The target is small ribosomal subunit protein bS6 from Bacillota.

Target sequence: MKKYEVLYILANNLDEAAKEAQIAKYEAIVTNAGGEVTTTKWGVKKLAYPINFKSEGYYVLTEFTANADLPLEIERQMRIAKDEVLRFMIVAKD

Starting nanobody, numbered sequentially along the chain: QVQLVETGGGLVQAGGSLRLSCVASGGTFRIYSMGWFRQAPGKERDFVAGILWSDGSTYYQDSVKGRFTISRDNAKNTVYLQMNSLKPEDTAVYYCKALYSSSSNPNVRTNVWGRGTLVTVSS

Predicted starting complex, target first:
């Protein structure tokens, strides 16, 4: 397994339960594939530019281990969740 | 720091049943999920089953579906694995894993592993 990280921005107008549901979904994708996660909630931050007329977002960093096809599945799920996930970036570490 | 202790492993004949337990303890913490993994001799550690703490959603490796059941007791920070219709290929060390945060650092959550419990299924 290789190491990755995903930094993603949740719409800040989601309530706490909806934010947690999004985070848990991506953690479960990794865990169910046998990977490990460390999630750090960075919290509300101003965006460098507005996205969908929003000037703030809720930043989450998840570091994870996975086989090479799993980051593609995480990307796919985040693209489907366009009302919840404003932006994401996955980077391979090492 | 949170520690996980697995119990319930042992020797059982093929077709038999075992129930594993894993208790999380150590300070003040919140559990987000728990699960079971196993490692057979000479093989990598493989996912067996997992359960989300929030809504109780369960996940299973295909090879154990219908035979194994994961369950939880939120009040005791405990996860169980009921293993029925055991086969010799289920022989492995079974590890508990938890995703947790400590109350002193609630914005960071990470994994912890138990020490494992040996399950041997004889033919």
């Amino acid at each position: 397994m290789k190491k990755y990280e995903v930094l993603y921005i949740l719409a800040n107008n989601l309530d706490e339960a909806a934010k947690e549901a999004q985070i848990a979904k991506y953690e479960a994708i990794v865990t169910n594939a046998g990977g490990e996660v460390t999630t750090t909630k960075w919290g509300v931050k101003k965006l460098a530019y507005p996205i969908n007329f929003k000037s703030e977002g809720y930043y989450v960093l998840t570091e994870f281990t996975a086989n090479a096809d799993l980051p593609l599945e995480i990307e796919r799920q985040m693209r489907i969740a366009k009302d919840e996930v404003l932006r994401f970036m996955i980077v391979a570490k090492d | 720091q949170v520690q996980l202790v697995e119990t319930g492993g042992g020797l059982v004949q093929a077709g038999g049943s075992l129930r594993l337990s894993c208790v999380a303890s150590g300070g003040t913490f919140r559990i987000y999920s728990m699960g079971w993994f196993r490692q057979a001799p000479g093989k990598e550690r493989d996912f067996v089953a997992g359960i989300l703490w929030s809504d109780g959603s369960t996940y299973y490796q295909d090879s154990v579906k219908g035979r194994f059941t994961i369950s939880r007791d939120n009040a005791k920070n405990t996860v169980y694995l009921q293993m029925n219709s055991l086969k010799p290929e289920d022989t492995a060390v079974y590890y508990c894993k938890a995703l947790y945060s400590s109350s002193s650092n609630p914005n960071v959550r990470t994994n912890v592993w138990g020490r494992g419990t040996l399950v041997t299924v004889s033919s």

Every structure and outcome described here is a computational prediction, not a measurement.

The first mutant combines Thr110→Gln and Asn111→Leu in the binder's CDR3. Thr110 packs against and hydrogen-bonds to the target's Thr38, while Asn111 rests on the target's Glu36 and bonds to the Val37 backbone. The pair is likely a large setback. No reliable pose emerges, perhaps because glutamine is too long for threonine's role or because leucine's side chain cannot form hydrogen bonds.

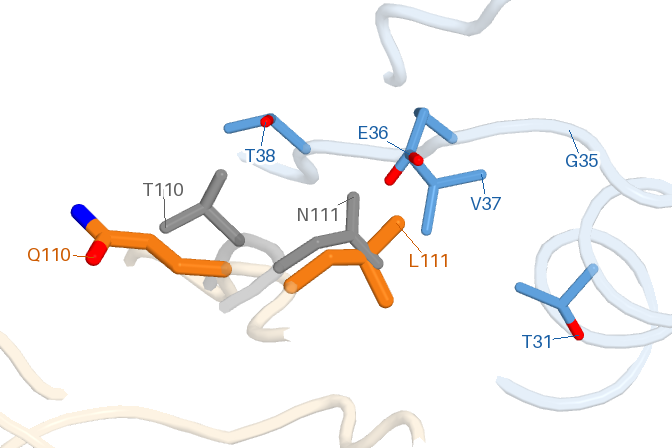
Thr110→Gln and Asn111→Leu near the target's Glu36, Val37 and Thr38, with old side chains gray, new ones orange and target residues blue. These views use one predicted model apiece and draw its polar contacts as dashes; only those that persist from model to model count as bonds in the text.

Again from the starting design, CDR3 receives Leu99→Phe and Pro106→Gly. Leu99 lies against the target's Glu27 and Val37, and Pro106 grazes its Lys41. Upon these swaps, the complex is predicted to form far less readily. Phe99 and Gly106 keep the same partners, but the binder's Arg109 now approaches the like charge of Lys41. That repulsion, a bulky ring or a loop loosened by glycine could each contribute.

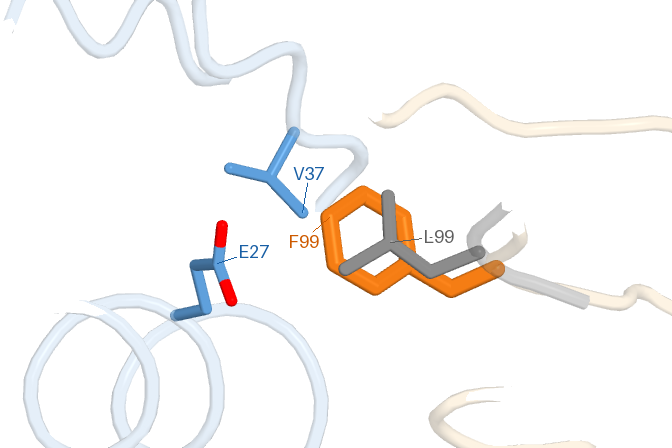
Leu99→Phe beside the target's Glu27 and Val37.

Another CDR3 mutant carries Arg109→Gly and Asn111→Asp. Arg109 forms salt bridges with Glu20 and Glu27 on the target's helix, and its backbone pairs with Thr39 on a target strand, the one Asn111 also binds. With both swaps applied, predicted binding is sharply reduced. The model cannot place the binder with confidence. Removing a positive charge and adding a negative one plausibly suits this acidic surface poorly.

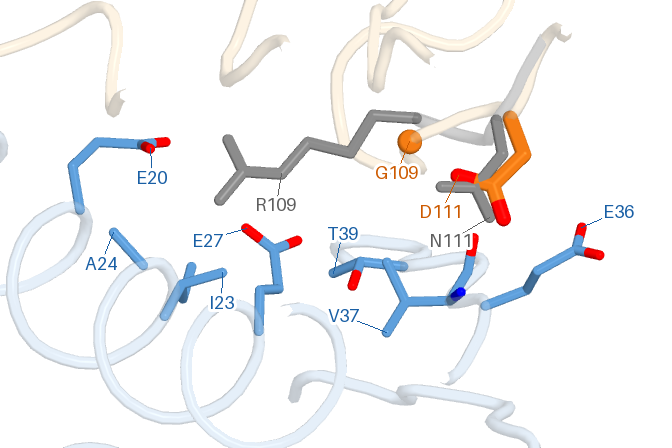
Arg109→Gly and Asn111→Asp, overlaid on the earlier pose, near the target's Glu20, Glu27 and Glu36.

Arg109→Tyr and Asn111→Thr replace the same salt-bridging arginine and backbone-binding asparagine. This combination is likely a major setback, and it yields no dependable pose. Both new side chains can hydrogen-bond, but tyrosine has no charge to offer the glutamates, and threonine may be too short to reach the target's Val37 backbone.

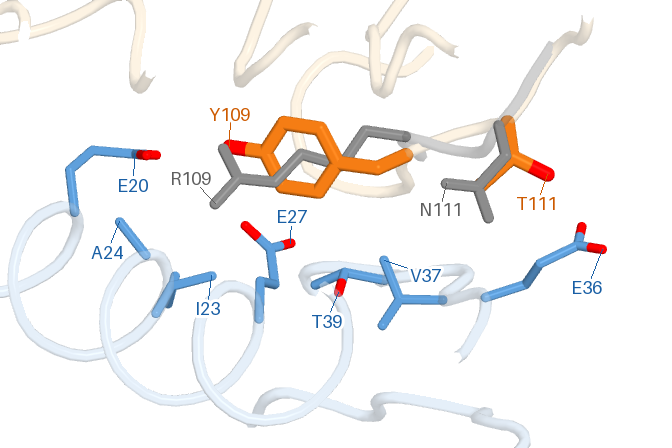
Arg109→Tyr and Asn111→Thr, overlaid on the earlier pose, near the target's Glu20, Glu27 and Val37.

Asn107→Gln and Val108→Asn lie earlier in CDR3. Asn107 pairs backbone to backbone with the target's Lys41, and Val108 sits against its Thr40. Upon these swaps, the modelled complex forms much less readily. The binder's position becomes uncertain. Glutamine could in principle keep a backbone bond, so one possibility is that losing the β-branched valine makes this stretch less inclined to lie extended along the target's strand.

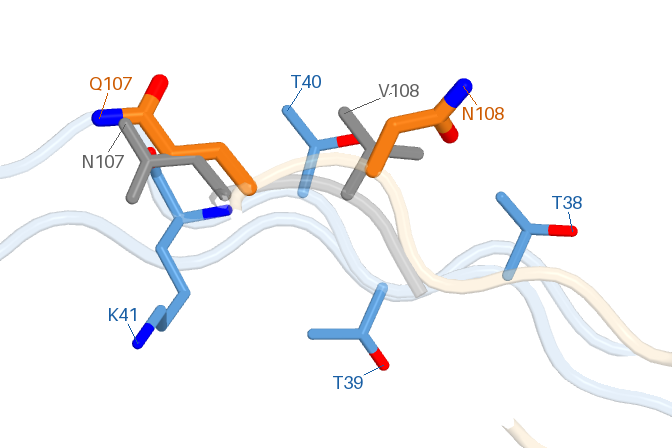
Asn107→Gln and Val108→Asn, overlaid on the earlier pose, along the target's Thr38 to Lys41.

The next mutant joins Leu99→Met to Asn111→Val. The leucine covers the target's Glu27 and Val37, and the asparagine bonds to the backbone of that same Val37. With these swaps applied, binding is expected to be greatly reduced. There is no trustworthy pose to inspect, but methionine preserves the hydrophobic character at 99, whereas valine gives up the polar amide at 111, making it the likelier cause.

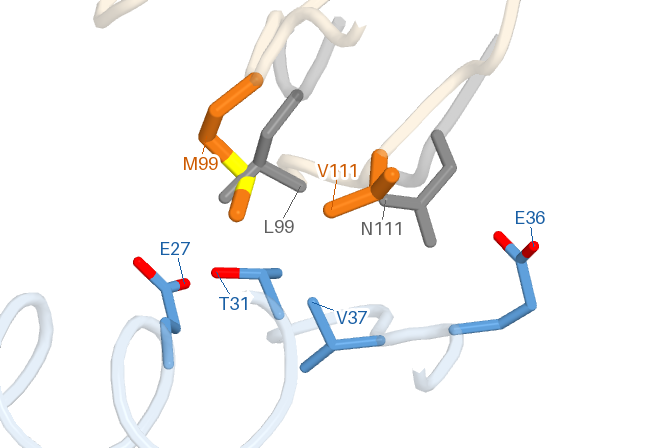
Leu99→Met and Asn111→Val near the target's Glu27, Thr31, Glu36 and Val37.

Asn107→Asp and Arg109→Tyr alter the residues whose backbones pair with the target's Lys41 and Thr39, the arginine also supplying the salt bridges. Together they are likely a severe setback. No convincing complex is found. An aspartate near Lys41 might seem attractive, but any benefit appears too small to offset losing the arginine's charge.

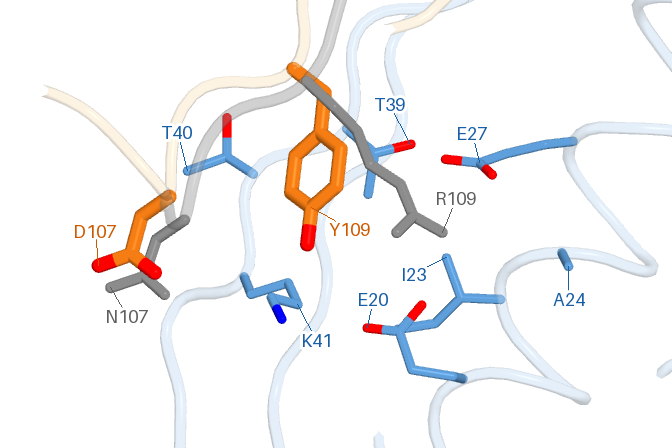
Asn107→Asp and Arg109→Tyr, overlaid on the earlier pose, near the target's Glu20, Glu27 and Lys41.

Still on the starting design, Leu99→Met is paired with Val108→Thr. The old side chains make only packing contacts, Leu99 with the target's Glu27 and Val37, and Val108 with its Thr40. Upon these swaps, the complex is predicted to form more readily, and this mutant becomes the best design so far.

Met99 keeps leucine's partners and also reaches the target's Thr31, while Thr108 hydrogen-bonds to Thr40. Elsewhere in the binder, Lys97 gains a bond to the Thr31 backbone, Asn111 a bond to Glu36, and Phe37 a contact with Asn32, although Trp113 stops packing on Glu36. Threonine probably suits position 108 because it keeps valine's branched shape and adds a hydroxyl for a polar neighbor. The credit cannot be divided between the swaps, but the tolerance of Met99 here points further to Val111 as the earlier problem.

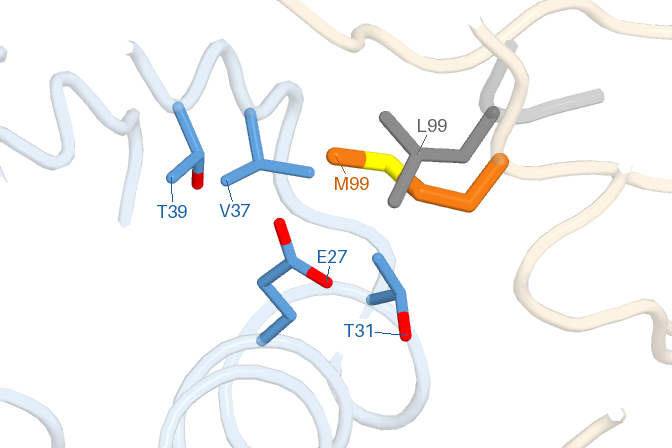
Leu99→Met among the target's Glu27, Thr31, Val37 and Thr39.

With Met99 and Thr108 now the baseline, Thr108→Val is combined with Arg109→Tyr. Thr108 bonds to the target's Thr40, and Arg109 packs on its Ile23 and Glu27 in addition to making the salt bridges. With these swaps applied, predicted binding falls steeply. The binder moves to a different site, with Val108 against the target's Tyr4, Ile90 and Ala92, and Tyr109 resting on Met89 and pairing with the backbone of Ile90 and Ala92. Since valine at 108 was compatible with the original site, the missing arginine probably explains the move.

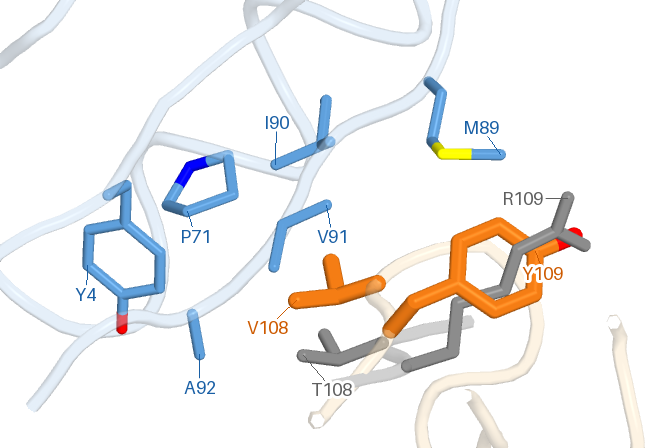
Thr108→Val and Arg109→Tyr, with the earlier binder overlaid on the mutant's pose, near the target's Tyr4, Met89, Ile90 and Ala92.

Arg109→Ile and Asn111→Phe put hydrophobic side chains in place of the arginine that engages the target's Glu20 and Glu27 and the asparagine that now bonds to both Glu36 and Val37. The pair is likely a large setback. No pose is well supported, presumably because these side chains would cover charged and polar groups without replacing their bonds.

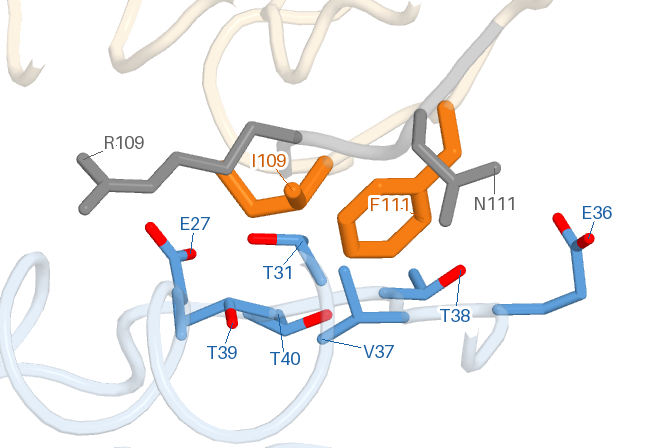
Arg109→Ile and Asn111→Phe, overlaid on the earlier pose, near the target's Glu27, Glu36 and Val37.

Leu52→Tyr, in CDR2, accompanies Arg109→Ile. Leu52 touches Ala24 on the target's helix, close to the glutamates that Arg109 binds. Upon these swaps, the complex is expected to form far less readily. The prediction settles on no clear arrangement. Asn111 is intact this time, which strengthens the case that the arginine matters in itself, though tyrosine may also crowd the helix.

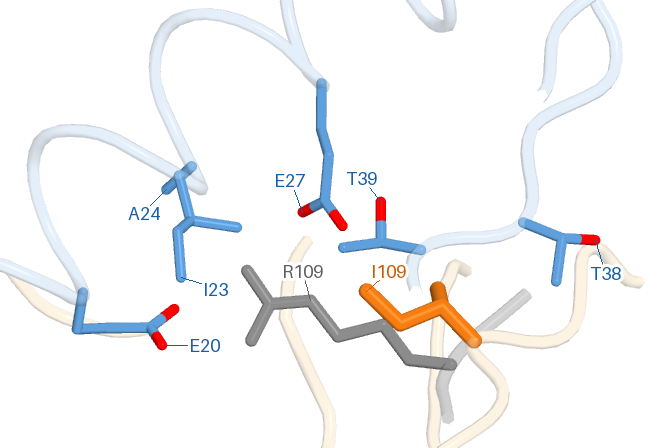
Arg109→Ile, overlaid on the earlier pose, near the target's Glu20, Ile23 and Glu27.

Leu52→Phe and Ser54→Asn are both in CDR2, where Leu52 meets the target's Ala24 and Ser54 only brushes its Glu20. With these swaps applied, modelled binding is strongly reduced. Phe52 touches both Ala24 and Ala28, and Asn54 remains marginal. The binder's Tyr59 gains contact with Asn32, while Lys97 loses its bond to Thr31. These modest changes do not explain so large a drop, though a ring against the helix may disturb how the binder sits.

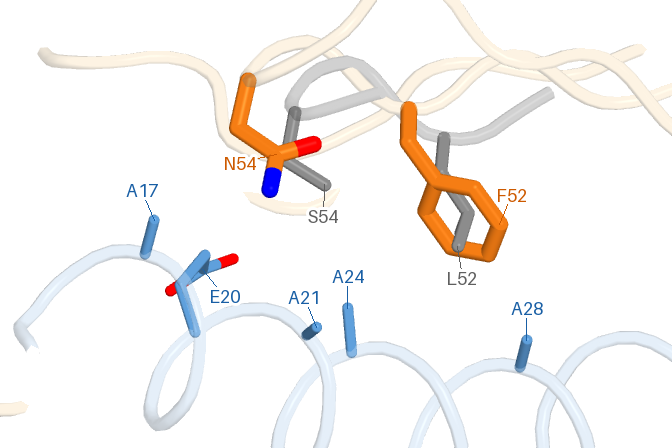
Leu52→Phe and Ser54→Asn facing the target's Glu20, Ala24 and Ala28.

Leu52→Thr is then paired with Met99→Ile. Leu52 packs against the target's Ala24, and Met99 spans its Glu27, Thr31 and Val37. The pair is likely an improvement, and it becomes the best design so far.

Thr52 scarcely reaches Ala24, and Ile99 keeps Glu27 and Val37 but gives up Thr31. The binder's Tyr59 gains packing on Asn32, while its Phe37 leaves Asn32 and Gly34, and Lys97 loses the Thr31 bond. The contacts alone do not account for the gain. Compact, branched side chains may let the binder settle more comfortably against the helix, but neither swap is tested alone.

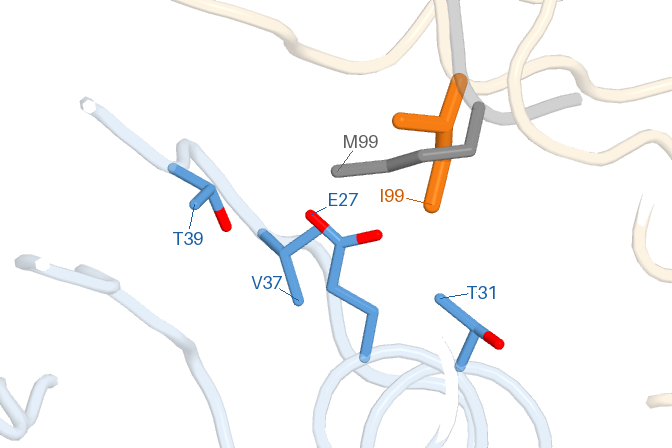
Met99→Ile among the target's Glu27, Thr31, Val37 and Thr39.

On the design carrying Thr52, Ile99 and Thr108, the next swaps are Tyr59→Asn and Asn111→Asp. Tyr59, in CDR2, lies on the target's Ala28 and Asn32, and Asn111 packs on Glu36 and bonds to the Val37 backbone. Upon these swaps, the predicted complex forms much less readily. Asn59 hardly contacts Asn32. Asp111 loses the backbone bond and puts a negative charge beside Glu36, and the binder's Arg109 draws near the target's Lys41. Lost packing and charge repulsion probably both contribute.

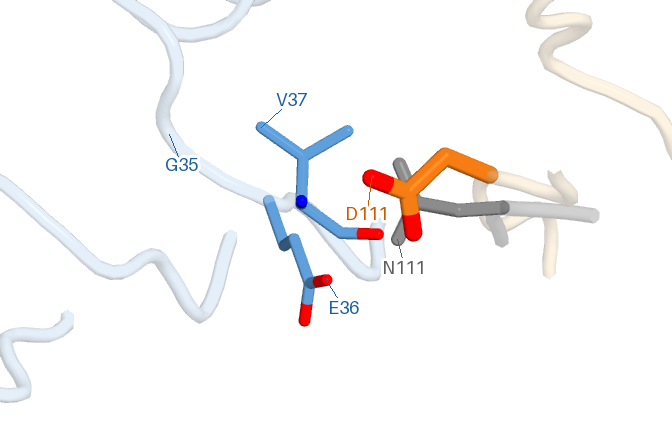
Asn111→Asp beside the target's Gly35, Glu36 and Val37.

Tyr59→Ser with Asn111→Asp removes the same ring from the target's helix and the same amide from its strand. With these swaps applied, predicted binding is reduced, though less severely. Ser59 hydrogen-bonds to the target's Asn32, Asp111 retains the Val37 backbone bond, and the binder's Lys97 packs on Thr31. Only position 59 differs from the previous mutant, so serine appears to fit better than asparagine in this setting. The remaining deficit may come from the missing ring or from Asp111, which still faces Glu36.

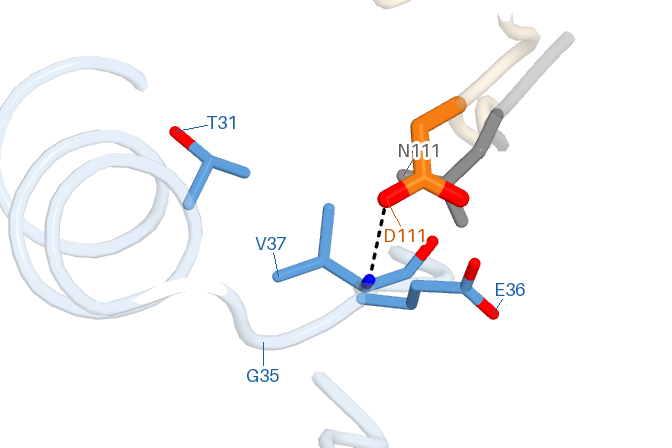
Asn111→Asp near the target's Thr31, Glu36 and Val37.

Thr108→Val and Asn111→Ser replace the side chains that hydrogen-bond to the target's Thr40 and Val37 backbone. The pair is likely a major setback, leaving no reliable pose. Valine cannot make the first bond and serine may be too short for the second, which would loosen CDR3 at separate points along the strand.

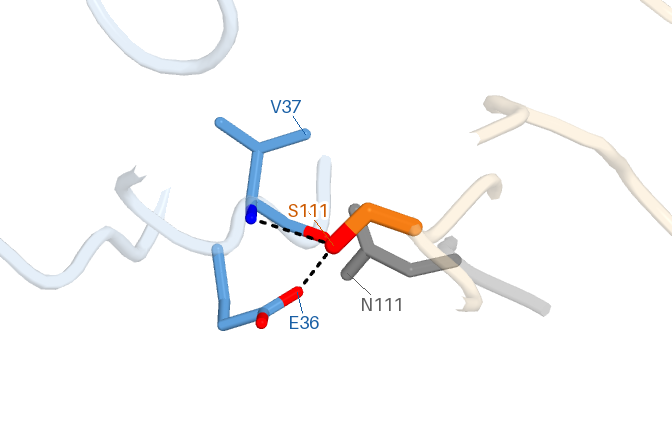
Asn111→Ser beside the target's Glu36 and Val37.

The best design overall carries Leu52→Thr, Leu99→Ile and Val108→Thr. It is predicted to bind far better than the starting nanobody, and its interface is modelled with confidence.

Final sequence: QVQLVETGGGLVQAGGSLRLSCVASGGTFRIYSMGWFRQAPGKERDFVAGITWSDGSTYYQDSVKGRFTISRDNAKNTVYLQMNSLKPEDTAVYYCKAIYSSSSNPNTRTNVWGRGTLVTVSS

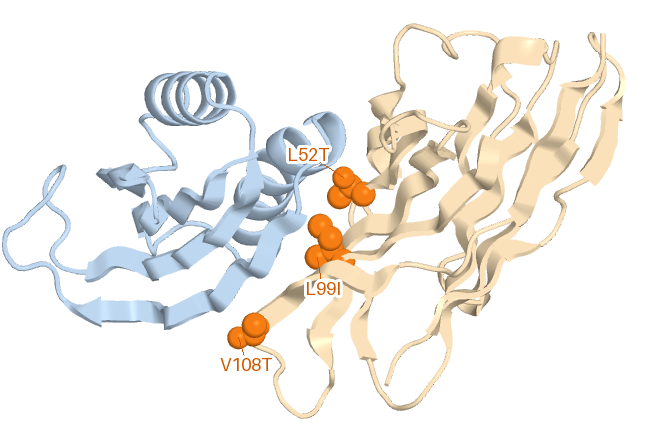
The whole final complex, with the target pale blue, the binder pale orange and side chains that differ from the start as orange spheres.

The predictions favor a binder that lays CDR3 along the target's strand from Glu36 to Lys41 while reaching across to the helix. Binder residues 107 and 109 pair with the strand through their backbones. Arginine at 109 supplies the positive charge for Glu20 and Glu27, and asparagine at 111 offers a neutral amide to the Val37 backbone. Every mutant that replaces either fares worse, although always alongside another swap. Threonines at 108 and 110 provide short hydrogen-bonding partners for the target's Thr40 and Thr38.

Around this core, the predictions favor an aliphatic side chain at 99 against the target's Glu27 and Val37, a small residue at 52 opposite Ala24, and tyrosine at 59 over Ala28 and Asn32. The binder's Phe47 packs on Asn32, and its Lys97 and Trp113 bond to the Gly35 backbone and Glu36, though these are never varied. The changes to avoid appear to be aromatic rings at 52 or 99, a negative charge beside the target's Glu36, and any swap that sacrifices the charge at 109 or the amide at 111.